The target is a protein from the Vibrionaceae that contains an NADH:ubiquinone oxidoreductase intermediate-associated protein 30 domain. The site is a surface of strands and adjoining loops, where charged and polar side chains mingle with aromatic ones.

Target sequence: MIDFTKQDEHLNWDATNDNVMGGISSGTMTYSNGRSLFSGVIYLENNGGFSSVNRPIQTLEADITHAELEFIGDGRTYQLRATTWKDGVRINYKHNFATQQGERQVVSFSLNEFQAVFRGRLINGAPELIAPDIQQIGLLIADNKSGEFKLELLQLRFRP

Starting sequence of the 63-residue helical minibinder: EKLSDYSPDNISDFLEIVKDFVKNNPDPTKEEVIDDMYEKYGIPRDVAKEAVEDFEEQFGVKL

The predicted pose of the binder on its target:
């Protein structure tokens, strides 16, 4: 379980933004108003248009089949991400989730509904996502819209 | 093919792959990173080259 109401949880999250490819989007995880906040600005210029934050996690129990995220969104669409490193290969898995501006939401994600994110052609060749293989959790925004984004985070749980 | 033909979430993954290689291999060459991206992930070499060159420019390094 990740408790975003802890004042130091945001320090576990590292940002990867599109500036590494010449984009000018900003985004990071901070602590504000008693919770972690994933926020910044998306710019579509220079092949940009994404912001992400990622956190390593401890090995999950084999009976875990769902992730459950509690958040207050801004009406934009985000991705929950899970990363595996098997046999020297990084595989990211994603599940989109929509948000309603200002609404506290709890969304449950079945791990078997995550889609592998490759160069667009290897998704069916990736193994099914299982909980013990997950080494990193992430959040990403790449909804093809410019402008401010703001996702307040409360809790991420892993459950059977 | 061009890096810009890919979705932003795929481009994010390609950049993480470059970062992983650089982190795990002392004194990496551009060609080594490109070969790894092609051989392990099936990323076309010209696309991988763009991703590596974007990484070099952004971090002020030469591989």
């Amino acid at each position: 379980m990740i408790d975003f109401t802890k004042q130091d949880e945001h320090l576990n999250w590292d940002a990867t933004n599109d500036n590494v490819m010449g984009g000018i989007s900003s985004g990071t995880m901070t602590y504000s108003n008693g919770r972690s906040l994933f926020s910044g600005v998306i710019y579509l210029e220079n092949n940009g248009g994404f912001s992400s934050v990622n956190r390593p996690i401890q090995t999950l129990e084999a009976d875990i089949t769902h992730a459950e995220l509690e958040f207050i969104g801004d009406g934009r669409t985000y991705q929950l991400r899970a990363t595996t490193w098997k046999d020297g290969v990084r595989i990211n898995y994603k599940h989109n989730f929509a948000t309603q501006q200002g609404e506290r939401q709890v969304v449950s994600f079945s791990l078997n509904e995550f889609q592998a994110v490759f160069r667009g052609r290897l998704i069916n060749g990736a193994p099914e996502l299982i909980a013990p293989d997950i080494q990193q959790i992430g959040l990403l925004i790449a909804d093809n819209k410019s402008g401010e984004f703001k996702l307040e985070l409360l809790q991420l749980r892993f459950r059977p | 093919e061009k890096l810009s033909d890919y979705s932003p979430d795929n481009i994010s993954d390609f950049l993480e792959i470059v970062k992983d290689f650089v982190k795990n291999n002392p004194d990496p060459t551009k060609e080594e990173v490109i070969d790894d991206m092609y051989e392990k992930y099936g990323i076309p070499r010209d696309v991988a080259k763009e991703a590596v060159e974007d990484f070099e420019e952004q971090f002020g390094v030469k591989l």

All structures, and all verdicts on whether a change helped binding, came from computation rather than measurement. Every change below was made in the binder.

### Mutant 1: positions 54 and 57

Asp54 to Met was paired with Glu57 to Ala in the third helix. Asp54 had rested against the target's Met21, while Glu57 had no stable partner. The variant's predicted affinity rose far above the starting design's, making it the running best.

Met54 lay against the target's Asp18, Val20 and Phe50, and Ala57 grazed its Met21. A flexible, nonpolar side chain plausibly suited this partly greasy patch better than a carboxylate, though the changes were not tested separately.

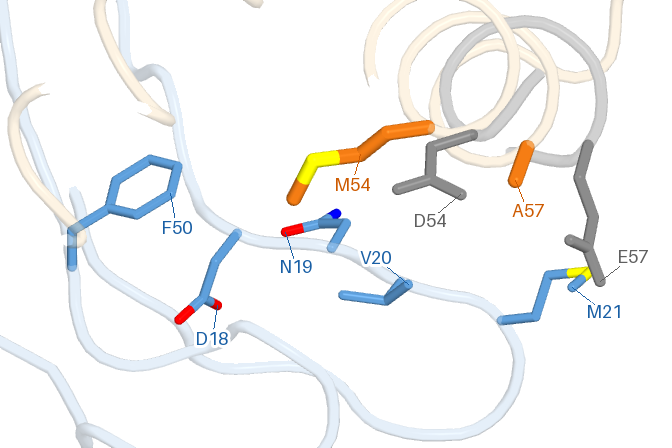
Asp54 to Met and Glu57 to Ala near the target's Asp18, Val20, Met21 and Phe50, with old side chains gray, new ones orange and target residues blue. Only one of the repeated predictions is pictured each time, with dashes for its possible hydrogen bonds; the description keeps to bonds found in a majority of the models.

### Mutant 2: position 17

Ile17 to Tyr altered a first-helix residue that only brushed the target's Arg90. The predicted consequence was greatly weakened binding. No reliable complex emerged, perhaps because the ring needed more room than the position offered.

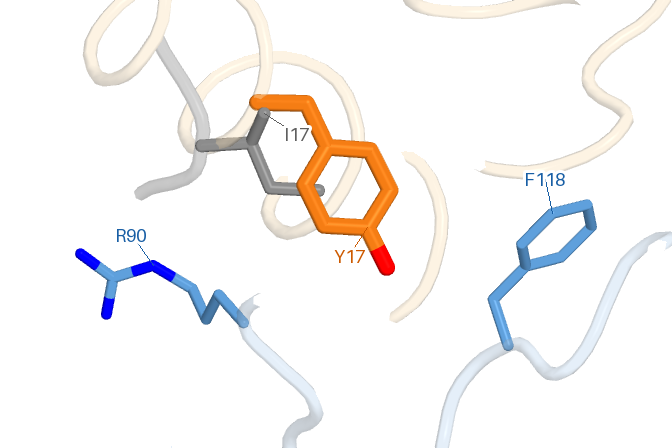
Ile17 to Tyr near the target's Arg90 and Phe118.

### Mutant 3: position 4

Ser4 to Thr added a methyl group in the opening loop, where serine had grazed the target's Asn47. Predicted affinity went down. Threonine made the same faint contact, and the binder's Asp9 left the target's Val117, but the contacts offered no clear explanation.

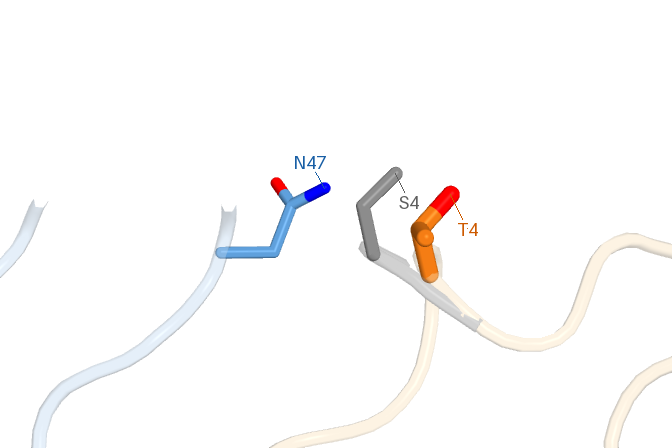
Ser4 to Thr beside the target's Asn47.

### Mutant 4: position 54

Met54 to Ala trimmed the side chain lying against the target's Asp18, Val20 and Phe50. By the model's reckoning, this was a much weaker binder than the running best.

Alanine reached only Val20, and the binder's Asp13 lost its salt bridge to the target's Arg81. This suggested that methionine's length mattered, and that being nonpolar was not enough.

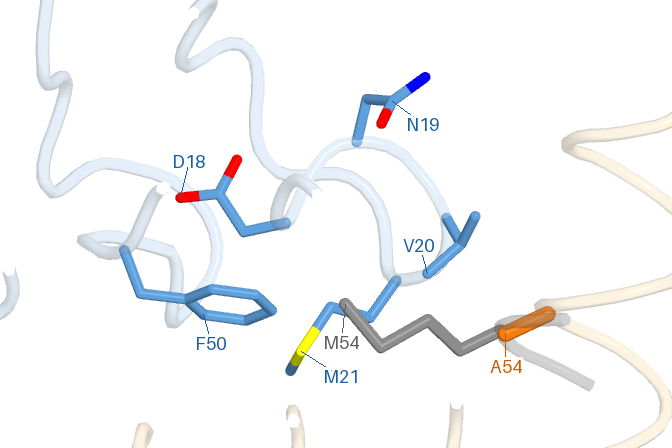
Met54 to Ala near the target's Asp18, Val20 and Phe50.

### Mutant 5: position 6

Tyr6 to Ile replaced an opening-loop residue in slight contact with the target's Phe118. Carrying it, the binder was predicted to bind far worse, and could not be placed with confidence. So faint a contact did not account for that, although a branched side chain may have constrained the loop.

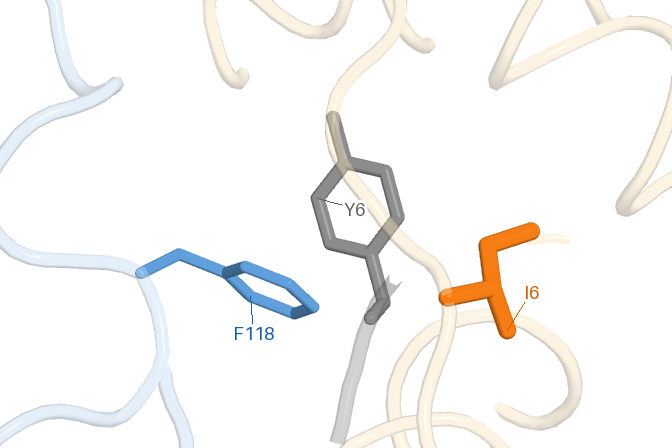
Tyr6 to Ile near the target's Phe118.

### Mutant 6: position 16

Glu16 to Arg reversed a first-helix charge. The glutamate had leaned on the target's Thr16 and formed a salt bridge with its Arg90. Modelled affinity sank far below the running best, and the pose became uncertain. Repulsion between the arginines was the likely cause.

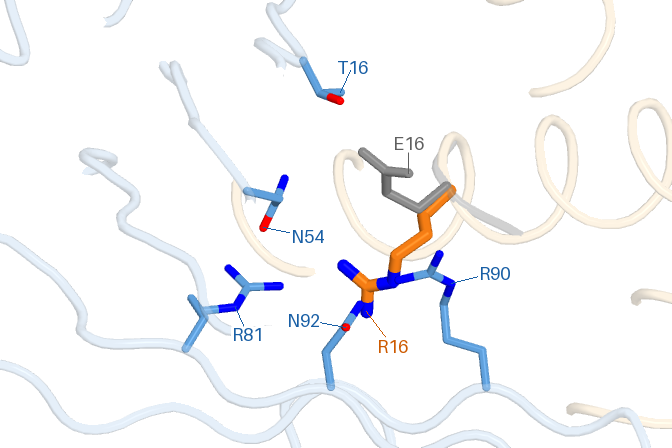
Glu16 to Arg, overlaid on the earlier pose, near the target's Thr16, Arg81 and Arg90.

### Mutant 7: positions 14, 41, 43 and 58

Phe14 to Tyr, Tyr41 to Leu, Ile43 to Tyr and Gln58 to Asn came together. Phe14 and Ile43 had rested on the target's Phe118. Tyr41, in the second helix, had touched its Val89 and hydrogen-bonded to its backbone at Arg90 and Arg121, while Gln58 had bonded to its Asn17 backbone.

The computed consequence was much weaker binding, without a dependable pose. Crowding around Phe118 or loss of the tyrosine's hydroxyl could each have contributed.

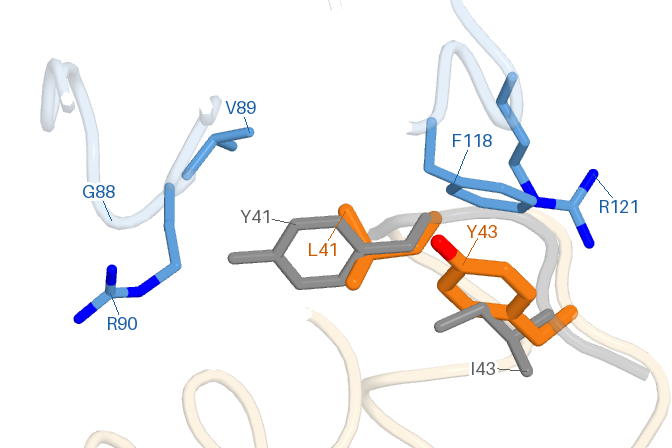
Tyr41 to Leu and Ile43 to Tyr, overlaid on the earlier pose, near the target's Val89, Arg90 and Phe118.

### Mutant 8: position 12

Ser12 to Asn enlarged a first-helix residue that sat against the target's Phe50. Predicted affinity went up, and this became the running best.

Asparagine kept Phe50, reached the target's Leu140 and hydrogen-bonded to its Ser52. The amide apparently filled spare room while finding a polar partner. The binder's Lys19 also gained a salt bridge with the target's Asp14.

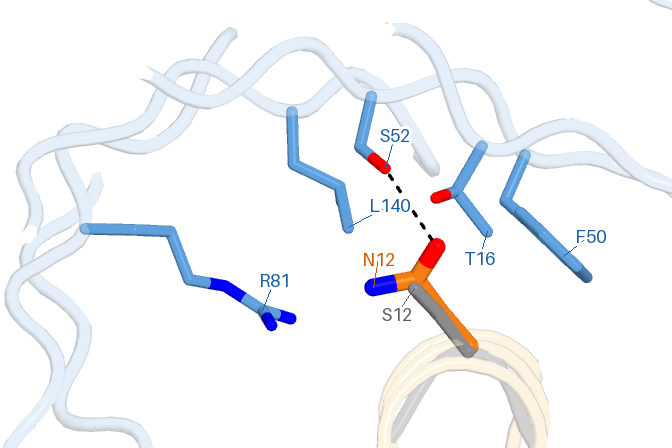
Ser12 to Asn among the target's Phe50, Ser52 and Leu140.

### Mutant 9: position 13

Asp13 to Glu lengthened a first-helix acid that had hydrogen-bonded to the target's Asn92 and touched its Val117. The model rated it a far weaker binder and found no convincing pose. Since the charge was unchanged, the extra methylene probably put the carboxylate in a less favorable place.

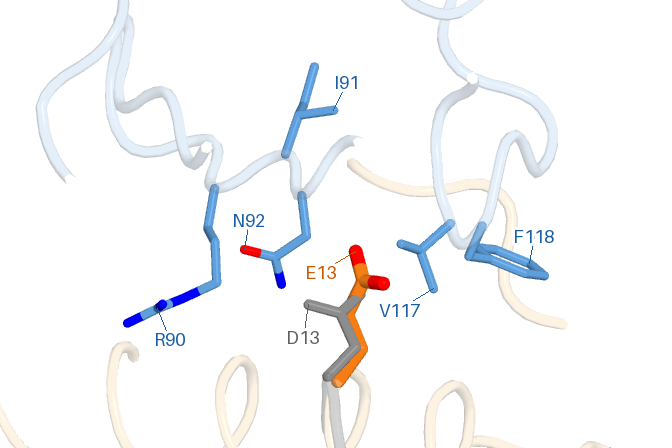
Asp13 to Glu near the target's Arg90, Asn92 and Val117.

### Mutant 10: positions 4, 6, 9 and 10

Ser4 to Lys, Tyr6 to Asn, Asp9 to Glu and Asn10 to Ala remodelled the opening loop and the start of the first helix. Ser4 had skimmed the target's Asn47, and Asn10 its Val117 and Phe118; Tyr6 now had no lasting contact. Asp9 had engaged the target's Gln79, Arg81 and Lys94. Carrying these changes, the binder was expected to bind better, and it became the running best.

Lys4 and Asn6 made backbone hydrogen bonds to Asn47. The target's Arg119 hydrogen-bonded to Asn6, lay against the binder's Ala10 and Phe14, and formed a salt bridge with its Glu1. Glu9 kept Gln79 and Lys94 but not Arg81. Better anchoring to the target's loops may explain the gain, which could not be assigned to any one change.

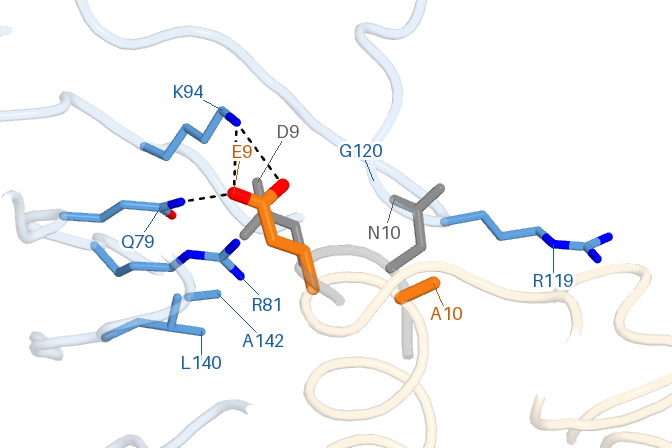
Asp9 to Glu and Asn10 to Ala near the target's Gln79, Arg81, Lys94 and Arg119.

### Mutant 11: position 8

Pro8 to Leu replaced a first-helix ring nestled against the target's Gly48, Gly49, Phe50 and Ala142. Computed affinity fell far below the running best.

Leucine lost Gly48, and the binder's Lys4 lost its bond to the target's Asn47. Compact, rigid proline probably fitted this glycine-rich loop better and steadied the preceding binder segment.

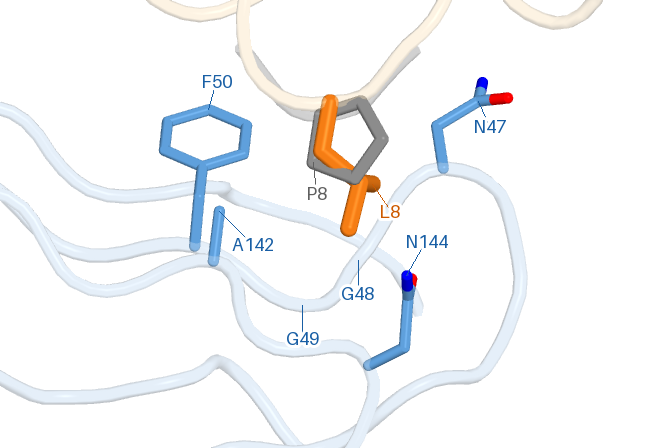
Pro8 to Leu beside the target's Gly48, Gly49, Phe50 and Ala142.

### Mutant 12: position 55

Phe55 to Tyr added a hydroxyl to a third-helix residue with no persistent target contact. The predicted consequence was preserved binding. Tyrosine found no partner either, which likely explained the indifference, and the change was not kept.

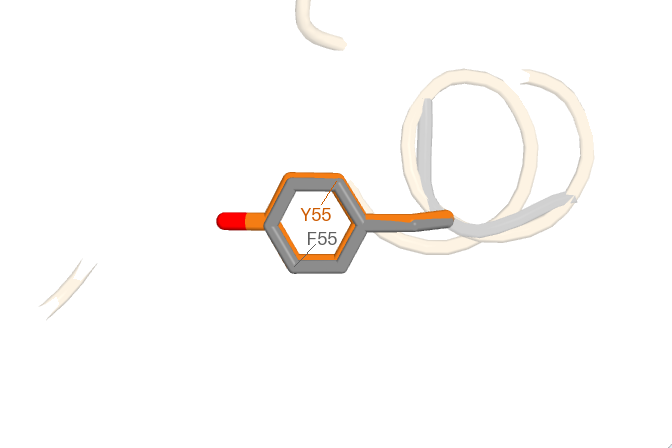
Phe55 to Tyr, with no target residue close enough to show.

### Mutant 13: positions 13 and 41

Asp13 to Ile accompanied Tyr41 to Gln. Asp13 had bonded to the target's Arg81 and Asn92. Tyr41 had covered its Val89, Arg90 and Phe118 and bonded to the Arg90 backbone. Predicted affinity went sharply down, and no trustworthy pose remained. Losing the charge, the aromatic ring or both could have been responsible.

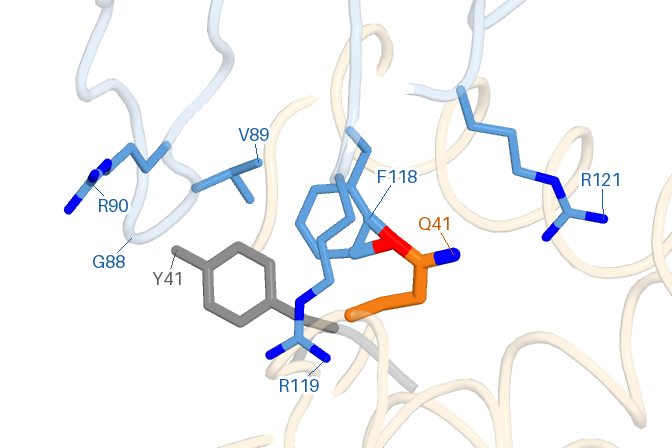
Tyr41 to Gln near the target's Val89, Arg90 and Phe118.

### Mutant 14: positions 7, 8, 9 and 16

This mutant combined Ser7 to Leu, Pro8 to Ser, Glu9 to Leu and Glu16 to Tyr. On the target, Ser7 had brushed Arg119 and Gly120, Pro8 had fitted against the glycine-rich loop, Glu9 had bonded to Gln79 and Lys94, and Glu16 to Thr16, Asn54 and Arg90.

By the model's reckoning it was a much weaker binder, with no settled placement. Removing acids from a basic surface was a plausible cause, as was losing the proline.

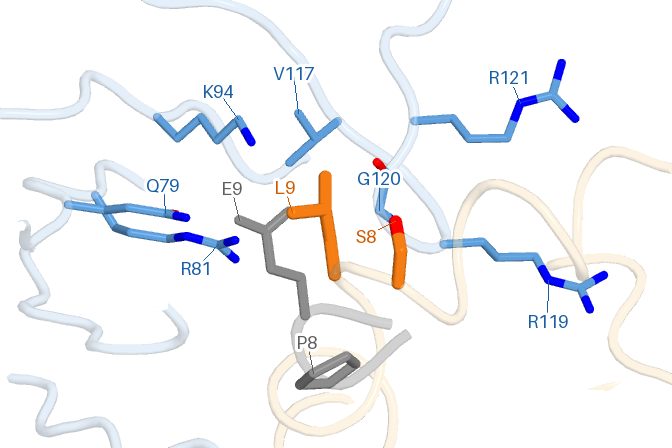
Pro8 to Ser and Glu9 to Leu, overlaid on the earlier pose, near the target's Gln79, Arg81 and Lys94.

### Mutant 15: positions 15, 41, 54 and 57

Leu15 to Ile, Tyr41 to Phe, Met54 to Leu and Ala57 to Arg were combined. On the target, Leu15 had touched Thr16 and Phe50, Tyr41 had held the Val89, Arg90 and Phe118 patch, Met54 had spanned Asp18, Asn19 and Phe50, and Ala57 had grazed Asn19. With these changes, the binder was predicted to bind far worse.

Ile15 kept the same partners and Arg57 settled against Asn19. Phe41, however, lost Val89 and the Arg90 backbone bond, while Leu54 retained only Asn19. Either loss may have outweighed the small additions.

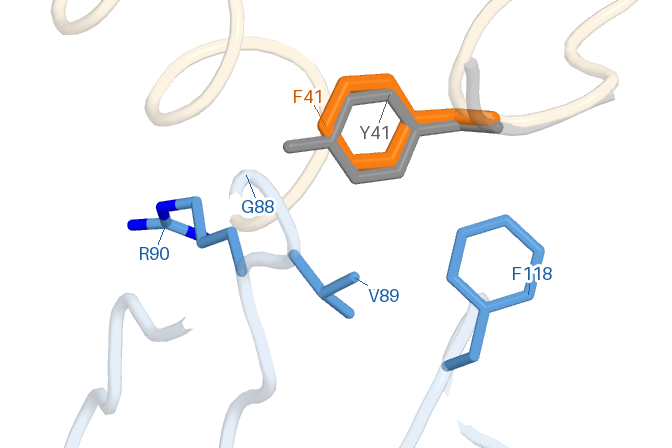
Tyr41 to Phe near the target's Val89, Arg90 and Phe118.

### Mutant 16: positions 13, 17, 40 and 41

Asp13 to Glu, Ile17 to Val, Lys40 to Ile and Tyr41 to Phe were made together. On the target, Asp13 had engaged Arg81 and Asn92, Ile17 had skimmed Arg90 and Phe118, and Lys40 and Tyr41 had bonded to the backbone of Gly88 and Arg90, respectively.

Expected affinity sank far below the running best, and the pose was unreliable. Glu13 had already fared badly alone, and the new side chains at 40 and 41 could not donate hydrogen bonds.

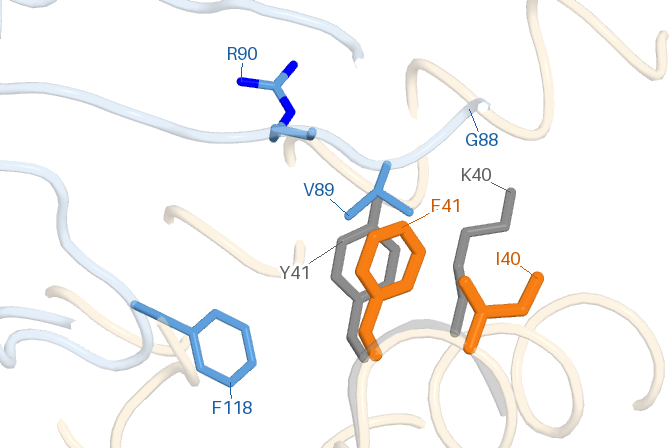
Tyr41 to Phe and Lys40 to Ile, overlaid on the earlier pose, near the target's Gly88, Val89 and Arg90.

### Mutant 17: positions 10 and 16

Ala10 to Phe joined Glu16 to Arg. Ala10 had sat against the target's Arg119, and Glu16 had bonded to its Thr16, Asn54 and Arg90. The modelled consequence was severely weakened binding, with no credible complex. The charge reversal had been costly by itself, so the phenylalanine's effect remained unknown.

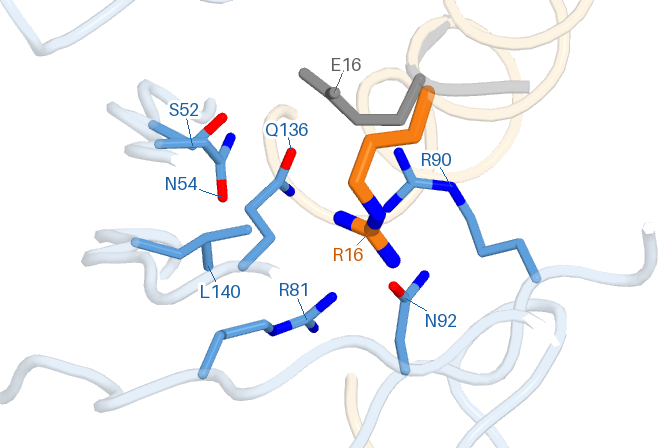
Glu16 to Arg, overlaid on the earlier pose, near the target's Asn54, Arg81 and Arg90.

### Mutant 18: position 24

Asn24 to Ala altered a late first-helix residue with no regular target partner. Predicted affinity stayed about the same. Alanine also remained clear of the target, so the position probably lay outside the interface, and the running best was retained.

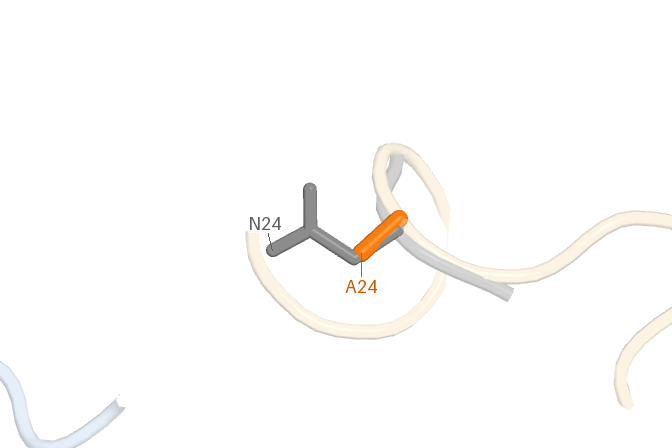
Asn24 to Ala, with no target residue near enough to draw.

### Mutant 19: positions 1, 6, 12 and 13

Glu1 to Asp and Asp13 to Glu were combined with the reversions Asn6 to Tyr and Asn12 to Ser. On the target, Glu1 and Asn6 had held Arg119, with Asn6 also bonding to Asn47. Asn12 had met Phe50, Ser52 and Leu140, and Asp13 had engaged Arg81 and Asn92. The model judged this a far weaker binder than the running best.

Asp1 lost contact, Tyr6 merely brushed the target's Phe118, and Ser12 kept only Phe50. Glu13 retained Asn92 but switched its salt bridge from Arg81 to Arg90. The binder's Ala10 and Phe14 also left Arg119, so several losses probably added up.

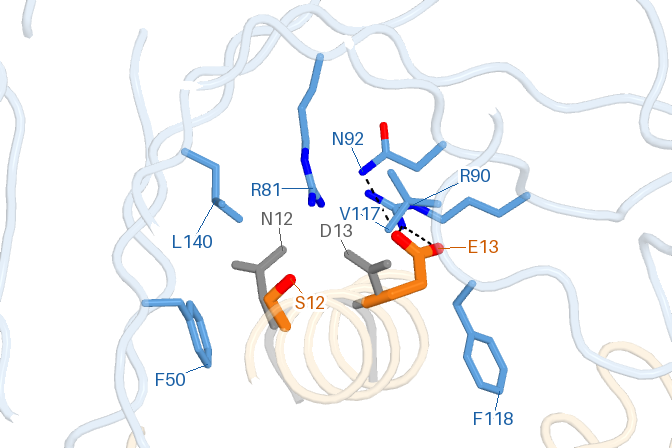
Asp13 to Glu and Asn12 to Ser near the target's Phe50, Arg81, Arg90 and Asn92.

### The resulting design

Mutant 10 was the best overall, with a confidently modelled interface and predicted binding far better than the starting design's. It carried Ser4 to Lys, Tyr6 to Asn, Asp9 to Glu, Asn10 to Ala, Ser12 to Asn, Asp54 to Met and Glu57 to Ala.

Final sequence: EKLKDNSPEAINDFLEIVKDFVKNNPDPTKEEVIDDMYEKYGIPRDVAKEAVEMFEAQFGVKL

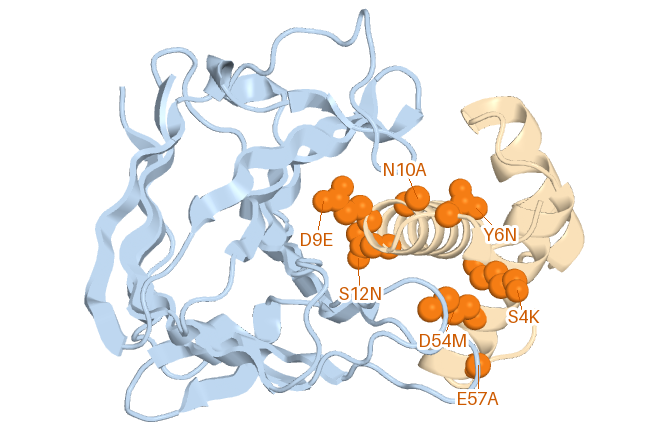
The final complex, with the target pale blue, the binder pale orange and side chains that differ from the start as orange spheres.

### What the target wants

The predictions favored a first helix presenting acids to the target's basic residues: position 9 toward Lys94, a short Asp13 toward Arg81, and Glu16 toward Arg90, which the untested Asp20 also engaged. Around the target's Phe50, they favored compact Pro8, hydrogen-bonding Asn12 and long, nonpolar Met54.

With less certainty, because the evidence came from combined changes, they favored Tyr41 against the target's Val89, Arg90 and Phe118, and Glu1, Asn6 and Ala10 around its Arg119. Binder positions 24 and 55 tolerated the substitutions tried.

The changes to avoid, by these predictions, were a positive charge at 16, a longer acid at 13, a bulky ring at 17, leucine at 8, a truncated side chain at 54, and branched threonine or isoleucine at 4 and 6, respectively.